Student: What does the starting design look like on its target, a KEOPS complex subunit from the TACK group?

Target: MITANIKISTPNKATSKSLVASVQPDNLNMKGLKVKGQALDHSASFSLEFGGKIETFIFTLDDLLRCLQAAKETLEKVSN

Starting nanobody: QVQLVETGGGLVQAGGSLRLSCATSGFDIGDYFNGWYRQAPGKERELVASIQRLDVKVYADSVKGRFTISRDNAKNTISLEMNSLKPDDTAVYYCNIRNRERRDDTNWGQGTQVTVSS

Backbone model:
């Protein structure tokens, strides 16, 4: 069992909620990865659990991070 | 063409510290998977630490709390700070860099030997 925690800085809770929403299970093609998101006032926190090999996890994690990075960049442009 | 050069290995006593560096050329490392692996004689190569986009870091359980990975995008350098070294950390250490388009493409350096004596 592989576990990881991700914390992404955000300017406010609304942005945090939008980031958490961006990683809906139906939008992820990541079998074997459990993602729980929590929106906080100045960060979005994600808890990950993965039952596969570390190399597969790193590949799967990169897919998740690409989605989060794209969402964060979009939200920051429209907020200012 | 990607080039990777590992430096900073050596012989140290148990409890000592080393800092490994991986100098890279041929691409911008900021959007790539960046990792350190190690291989001891007769064992499989294993992931030690990685740093990914958004500066997300992953560590092997055997090194958590002792090793720190970092990245300097201006210098195209990936570093591994190793503290509280143990004889079991003895291995050749390799850096590896991949991008999203070449997830199966592995770029390995020549490696740097780390030897920890008790």
């Amino acid at each position: 069992m592989i576990t990881a925690n991700i914390k992404i800085s955000t300017p406010n809770k609304a942005t945090s909620k939008s980031l958490v929403a961006s990683v809906q299970p139906d939008n992820l093609n990541m079998k074997g990865l459990k993602v729980k998101g929590q929106a906080l006032d100045h960060s979005a926190s994600f808890s990950l659990e993965f039952g596969g090999k570390i190399e597969t996890f790193i590949f799967t994690l990169d897919d998740l991070l690409r989605c989060l990075q794209a969402a964060k960049e979009t939200l920051e442009k429209v907020s200012n | 063409q990607v080039q990777l050069v590992e430096t900073g290995g050596g012989l140290v006593q148990a409890g000592g510290s080393l800092r490994l560096s991986c100098a890279t050329s041929g691409f911008d490392i900021g959007d790539y998977f960046n990792g350190w692996y190690r291989q001891a004689p007769g064992k499989e190569r294993e992931l030690v630490a990685s740093i990914q986009r958004l500066d997300v870091k992953v560590y092997a359980d055997s090194v958590k709390g002792r090793f720190t990975i970092s990245r300097d995008n201006a210098k195209n350098t990936i570093s591994l700070e190793m503290n509280s070294l143990k004889p079991d950390d003895t291995a050749v250490y390799y850096c590896n860099i991949r991008n999203r388009e070449r997830r199966d493409d592995t770029n390995w350096g020549q490696g740097t030997q780390v030897t920890v004596s008790s």

Tutor: The structures and outcomes here all come from computation, not from measurement. Numbering runs sequentially along each chain. The binder sits mainly against target helices. Its CDR2 covers a hydrophobic patch including target Ile6, Ile8, Phe57, Leu61 and Leu65, while binder Phe33 and Leu47 meet target Ile58. In CDR3, Arg98 and Arg103 form salt bridges with target Glu55 and Asp63, respectively.

Student: With the D31E variant, does the binder become less sticky?

Tutor: No, it is predicted to be about equally sticky. In CDR1, Asp31 only grazes target Gln69, and glutamate finds no lasting contact. Binder Arg100 gains a salt bridge to target Asp63, but the starting design remains the current lead.

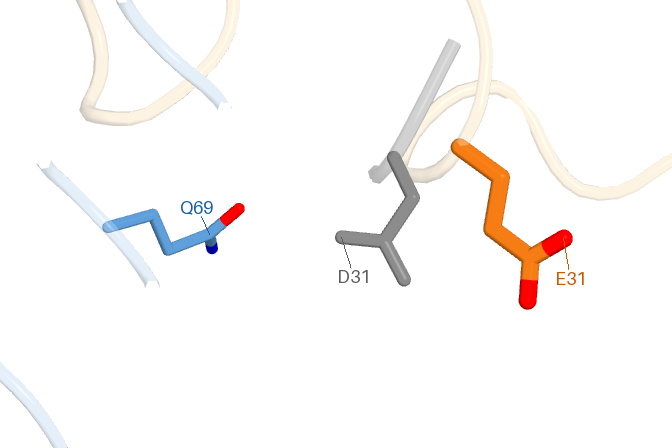
D31E is shown by target Gln69, with the old side chain gray, the new one orange and the target blue. The close-ups each come from a single predicted structure, whose polar contacts are dashed; the discussion ignores those that don't recur across predictions.

Student: Could V56M weaken the interaction?

Tutor: Yes, it is predicted to. Val56 in CDR2 rests on target Ile6 and Leu65. Methionine also reaches target Leu61, so the contacts alone don't explain the loss. Valine stays.

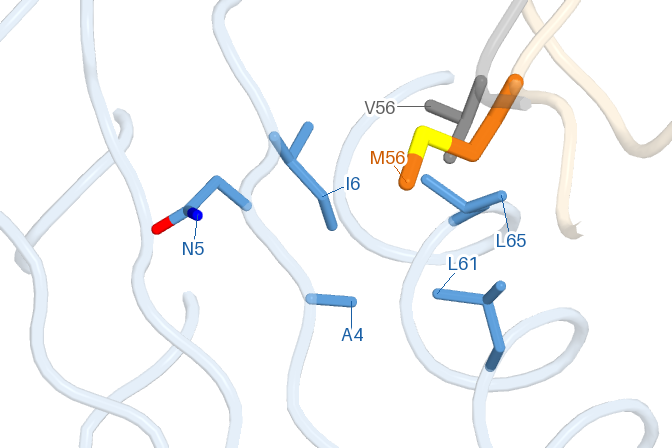
V56M is shown with target Ile6, Leu61 and Leu65.

Student: Does L54Q weaken or strengthen the grip?

Tutor: It weakens the modelled grip. Leu54 in CDR2 touches target Ile8 and Gln69. Glutamine hydrogen-bonds to Gln69 but leaves Ile8, and binder Arg53 loses its own bond to Gln69. Nonpolar contact seems more valuable here.

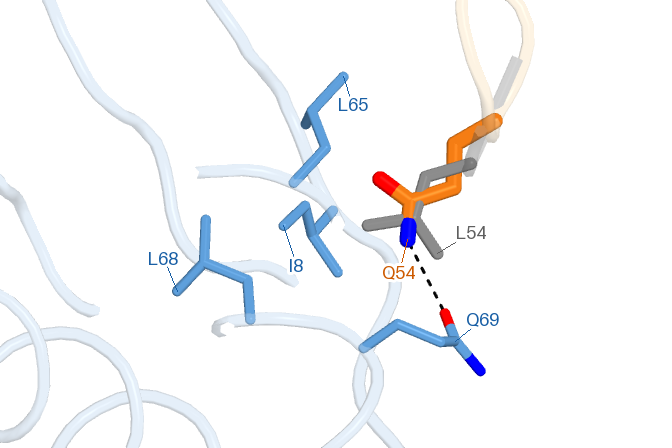
L54Q is shown with target Ile8, Leu65 and Gln69.

Student: Does R53L make the binder less sticky?

Tutor: No, predicted binding is similar, and arginine stays. Leucine at this CDR2 position keeps contact with target Leu65 and Arg66 but gives up the salt bridge to Asp62 and the hydrogen bond to Gln69. Binder Phe33 gains target Phe59 and Asp62, perhaps compensating.

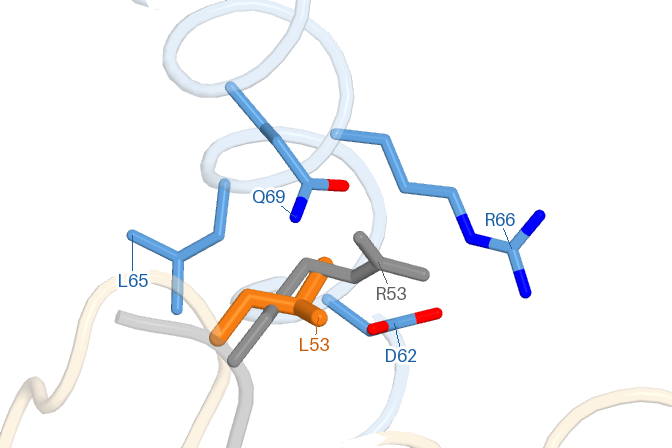
R53L is shown with target Asp62, Leu65, Arg66 and Gln69.

Student: Could L54F weaken the interaction?

Tutor: Unlikely; it is predicted to strengthen it, and this variant becomes the current lead. Phenylalanine keeps target Ile8 and Gln69 and adds Leu65 and Leu68, so the ring probably covers the hydrophobic surface more fully. Binder Gln52 also gains a hydrogen bond to the backbone of target Ile58, and binder Phe33 reaches target Phe59 and Asp62.

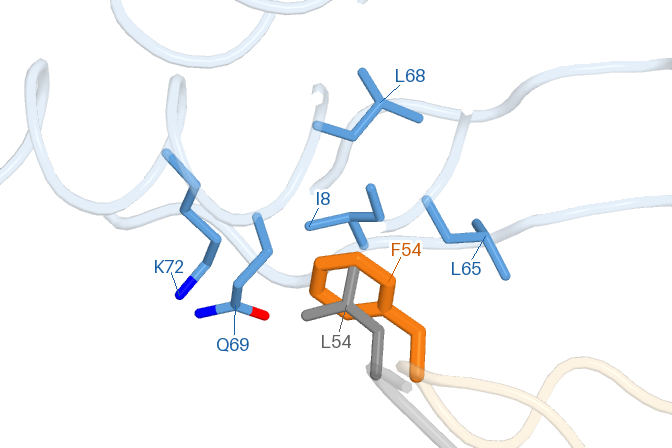
L54F is shown with target Ile8, Leu65, Leu68 and Gln69.

Student: Does F54D loosen or tighten the grip?

Tutor: It loosens the predicted grip greatly. The variant cannot be placed reliably, so its contacts are unknown. A short, charged side chain presumably suits target Ile8, Leu65 and Leu68 much less than the ring does.

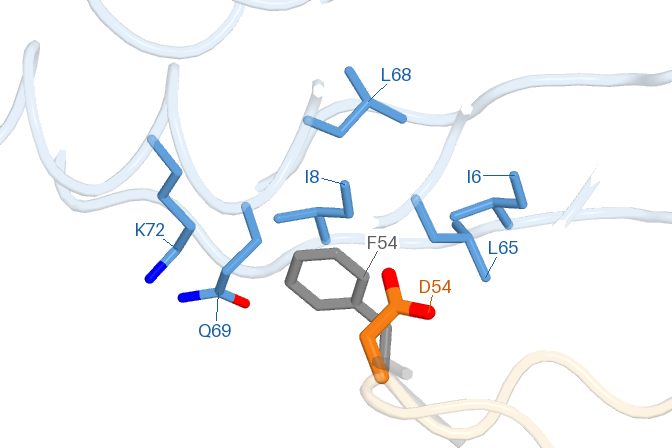
F54D is overlaid on the earlier design's pose, near target Ile8, Leu65 and Leu68.

Student: With V58Y, is the binder less sticky?

Tutor: Yes, far less, by prediction. In the current lead, Val58 of CDR2 lies against target Ile54, Phe57 and Ile58. Tyrosine loses Phe57, and binder Phe33 and Leu47 also shed contacts, suggesting that its bulk disturbs the fit.

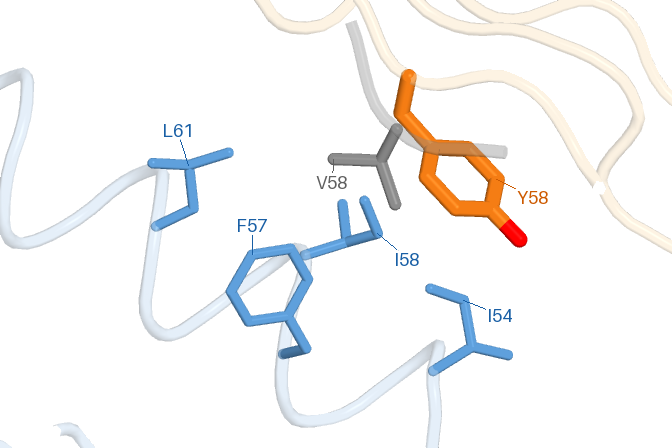
V58Y is shown with target Ile54, Phe57 and Ile58.

Student: Could V56L weaken the interaction?

Tutor: Yes, a large loss is expected. Leucine touches target Ile6, Leu61 and Leu65, just as valine now does, but binder Gln52 loses its bond to the target backbone. The longer side chain may nudge CDR2 out of place.

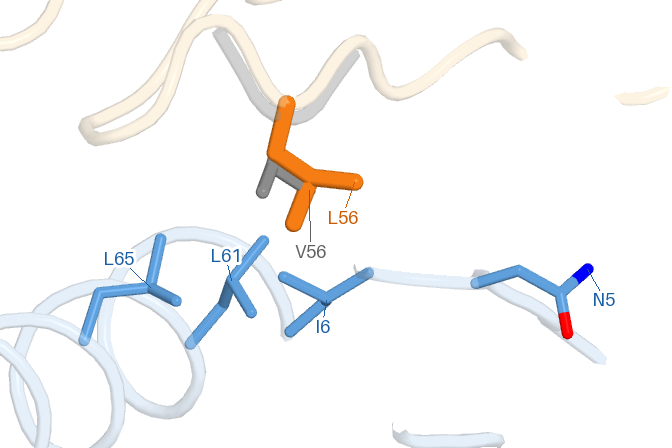
V56L is shown with target Ile6, Leu61 and Leu65.

Student: Do S50F and R98K together weaken or strengthen the grip?

Tutor: They weaken the computed grip. Ser50 in CDR2 only brushes target Ile58, whereas phenylalanine meets Ile54, Phe57, Ile58 and Leu61. However, binder Arg98 rests on target Phe59 and lysine finds no steady partner, while binder Phe33 and Arg53 lose contacts. Neither mutation can be blamed alone, and neither is kept.

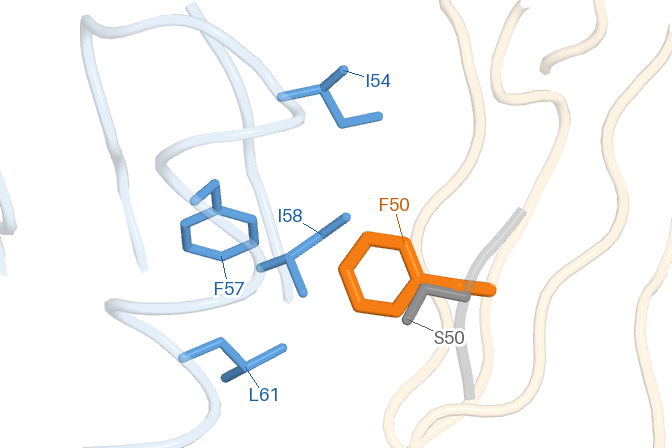
S50F is shown with target Ile54, Phe57, Ile58 and Leu61.

Student: Does F54I leave the binder less sticky?

Tutor: Yes, predicted binding falls sharply. Isoleucine retains target Ile8 and Gln69 but misses Leu65 and Leu68, and binder Gln52 loses its bond to the target backbone. Being hydrophobic apparently cannot replace the ring's reach.

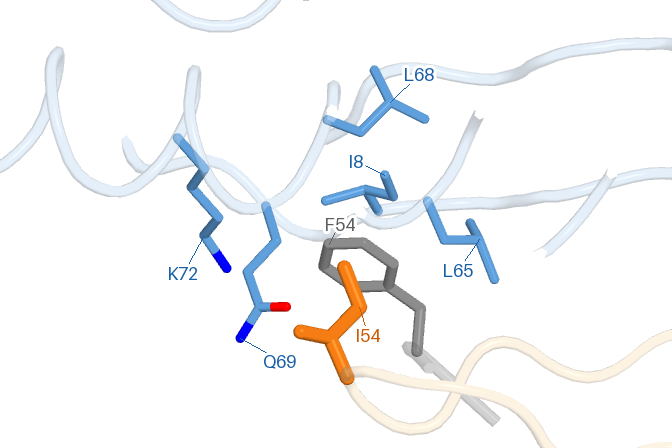
F54I is shown with target Ile8, Leu65, Leu68 and Gln69.

Student: Could V56T weaken the interaction?

Tutor: Unlikely; the modelled interaction is stronger, so V56T joins L54F in the current lead. Threonine keeps valine's contacts with target Ile6, Leu61 and Leu65. Hydrogen bonds appear elsewhere: binder Gln52 and Asp61 reach the backbones of target Asp62 and Met1, respectively, and binder Lys64 reaches target Thr3. Binder Phe33 leaves target Phe59 and Asp62. Threonine's valine-like size probably preserves the fit, though its own contacts don't explain the gain.

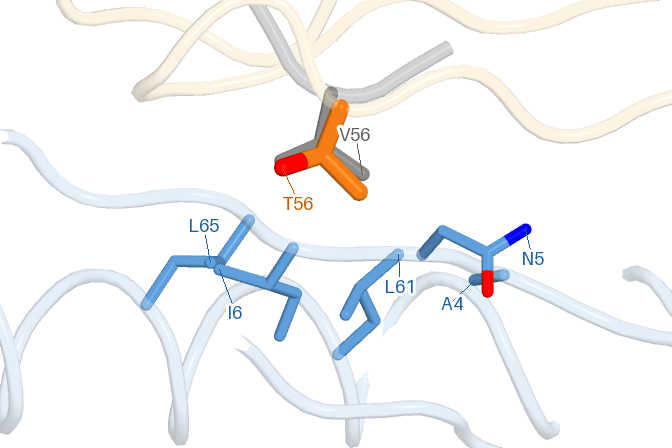
V56T is shown with target Ile6, Leu61 and Leu65.

Student: Does Q52L weaken or strengthen the grip?

Tutor: It weakens it in the prediction. Gln52 in CDR2 hydrogen-bonds to the backbone of target Ile58 and Asp62. Leucine nestles against target Ile58, Leu61 and Leu65 but cannot make those bonds, which likely accounts for the loss.

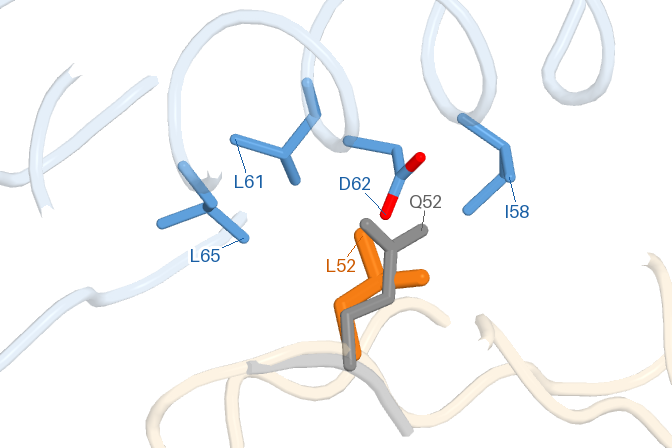
Q52L is shown with target Ile58, Leu61, Asp62 and Leu65.

Student: And with Q52V, is the binder less sticky?

Tutor: Yes, it is predicted to be much less sticky. Valine also forfeits both bonds, and it touches target Ile58 and Leu61 without reaching Leu65. Both length and polarity seem to matter, and glutamine stays.

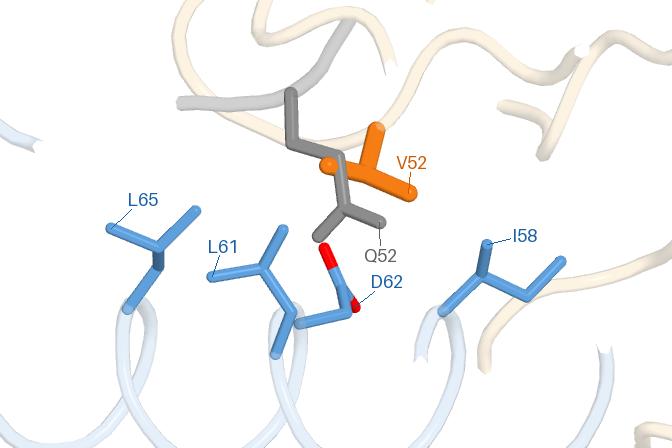
Q52V is shown with target Ile58, Leu61, Asp62 and Leu65.

Student: Could F54R with V58Y weaken the interaction?

Tutor: Yes, the predicted loss is large. Binder Phe54 and Val58 both sit on largely hydrophobic surface, and no trustworthy pose emerges with their replacements. V58Y alone is very costly in an earlier lead, so arginine's share is unclear.

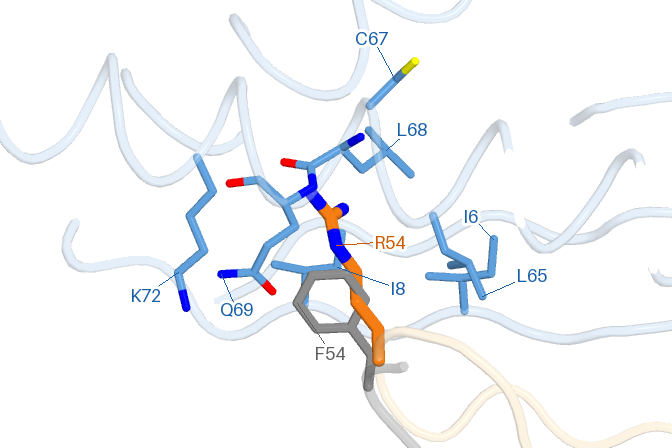
F54R is overlaid on the earlier design's pose, near target Ile8, Leu65, Gln69 and Lys72.

Student: Does V58I loosen or tighten the grip?

Tutor: It loosens the modelled grip. Isoleucine keeps target Ile54 and Phe57 and adds target Ile58 and Leu61. Yet binder Thr56 loses target Leu65, and binder Asp61 loses its bond to target Met1. Even one extra carbon may displace neighbors.

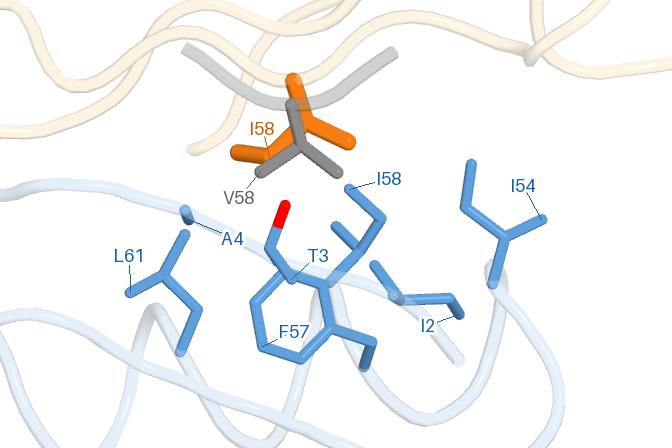
V58I is shown with target Ile54, Phe57, Ile58 and Leu61.

Student: With F33I and R100H, does the binder become less sticky?

Tutor: No, it is predicted to be stickier, and both mutations are kept. In CDR1, Phe33 touches only target Ile58 in the current lead, while isoleucine adds Phe59 and Asp62. In CDR3, His100 keeps contact with target Arg66 without arginine's like charge, but gives up a salt bridge to target Asp63. Binder Gln52, Thr56 and Asp61 lose some contact too. Better packing or less repulsion could explain the gain, but the two mutations cannot be separated.

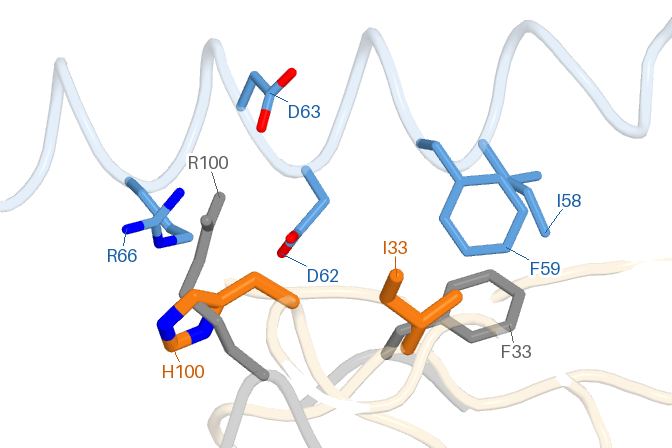
F33I and R100H are shown with target Ile58, Phe59, Asp62, Asp63 and Arg66.

Student: Which design is best overall?

Tutor: The one carrying F33I, L54F, V56T and R100H. It is predicted to bind far better than the start, with a confidently modelled interface.

Final design: QVQLVETGGGLVQAGGSLRLSCATSGFDIGDYINGWYRQAPGKERELVASIQRFDTKVYADSVKGRFTISRDNAKNTISLEMNSLKPDDTAVYYCNIRNHERRDDTNWGQGTQVTVSS

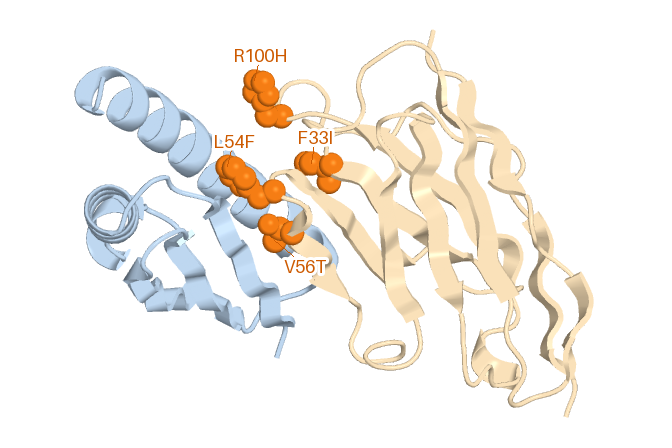
The final complex is shown with the target pale blue, the binder pale orange and the mutated side chains as orange spheres.

Student: So what does this target want from a binder?

Tutor: The predictions favor a CDR2 closely fitted to its hydrophobic patch. That means an aromatic ring at binder position 54, against target Ile8 and Leu65, and glutamine at 52 to bond with the target backbone. Small branched side chains suit binder positions 56 and 58: threonine by target Ile6 and Leu61, and valine by target Ile54 and Phe57. Around this core, binder Ile33 and His100 are favored as a pair, while the unchanged Leu47 adds packing and Arg103 pairs with target Asp63.

The predictions disfavor polar, charged or smaller aliphatic replacements at binder position 54, aliphatic ones at 52, and extra bulk at 56 or 58, even when the larger side chain touches more of the target.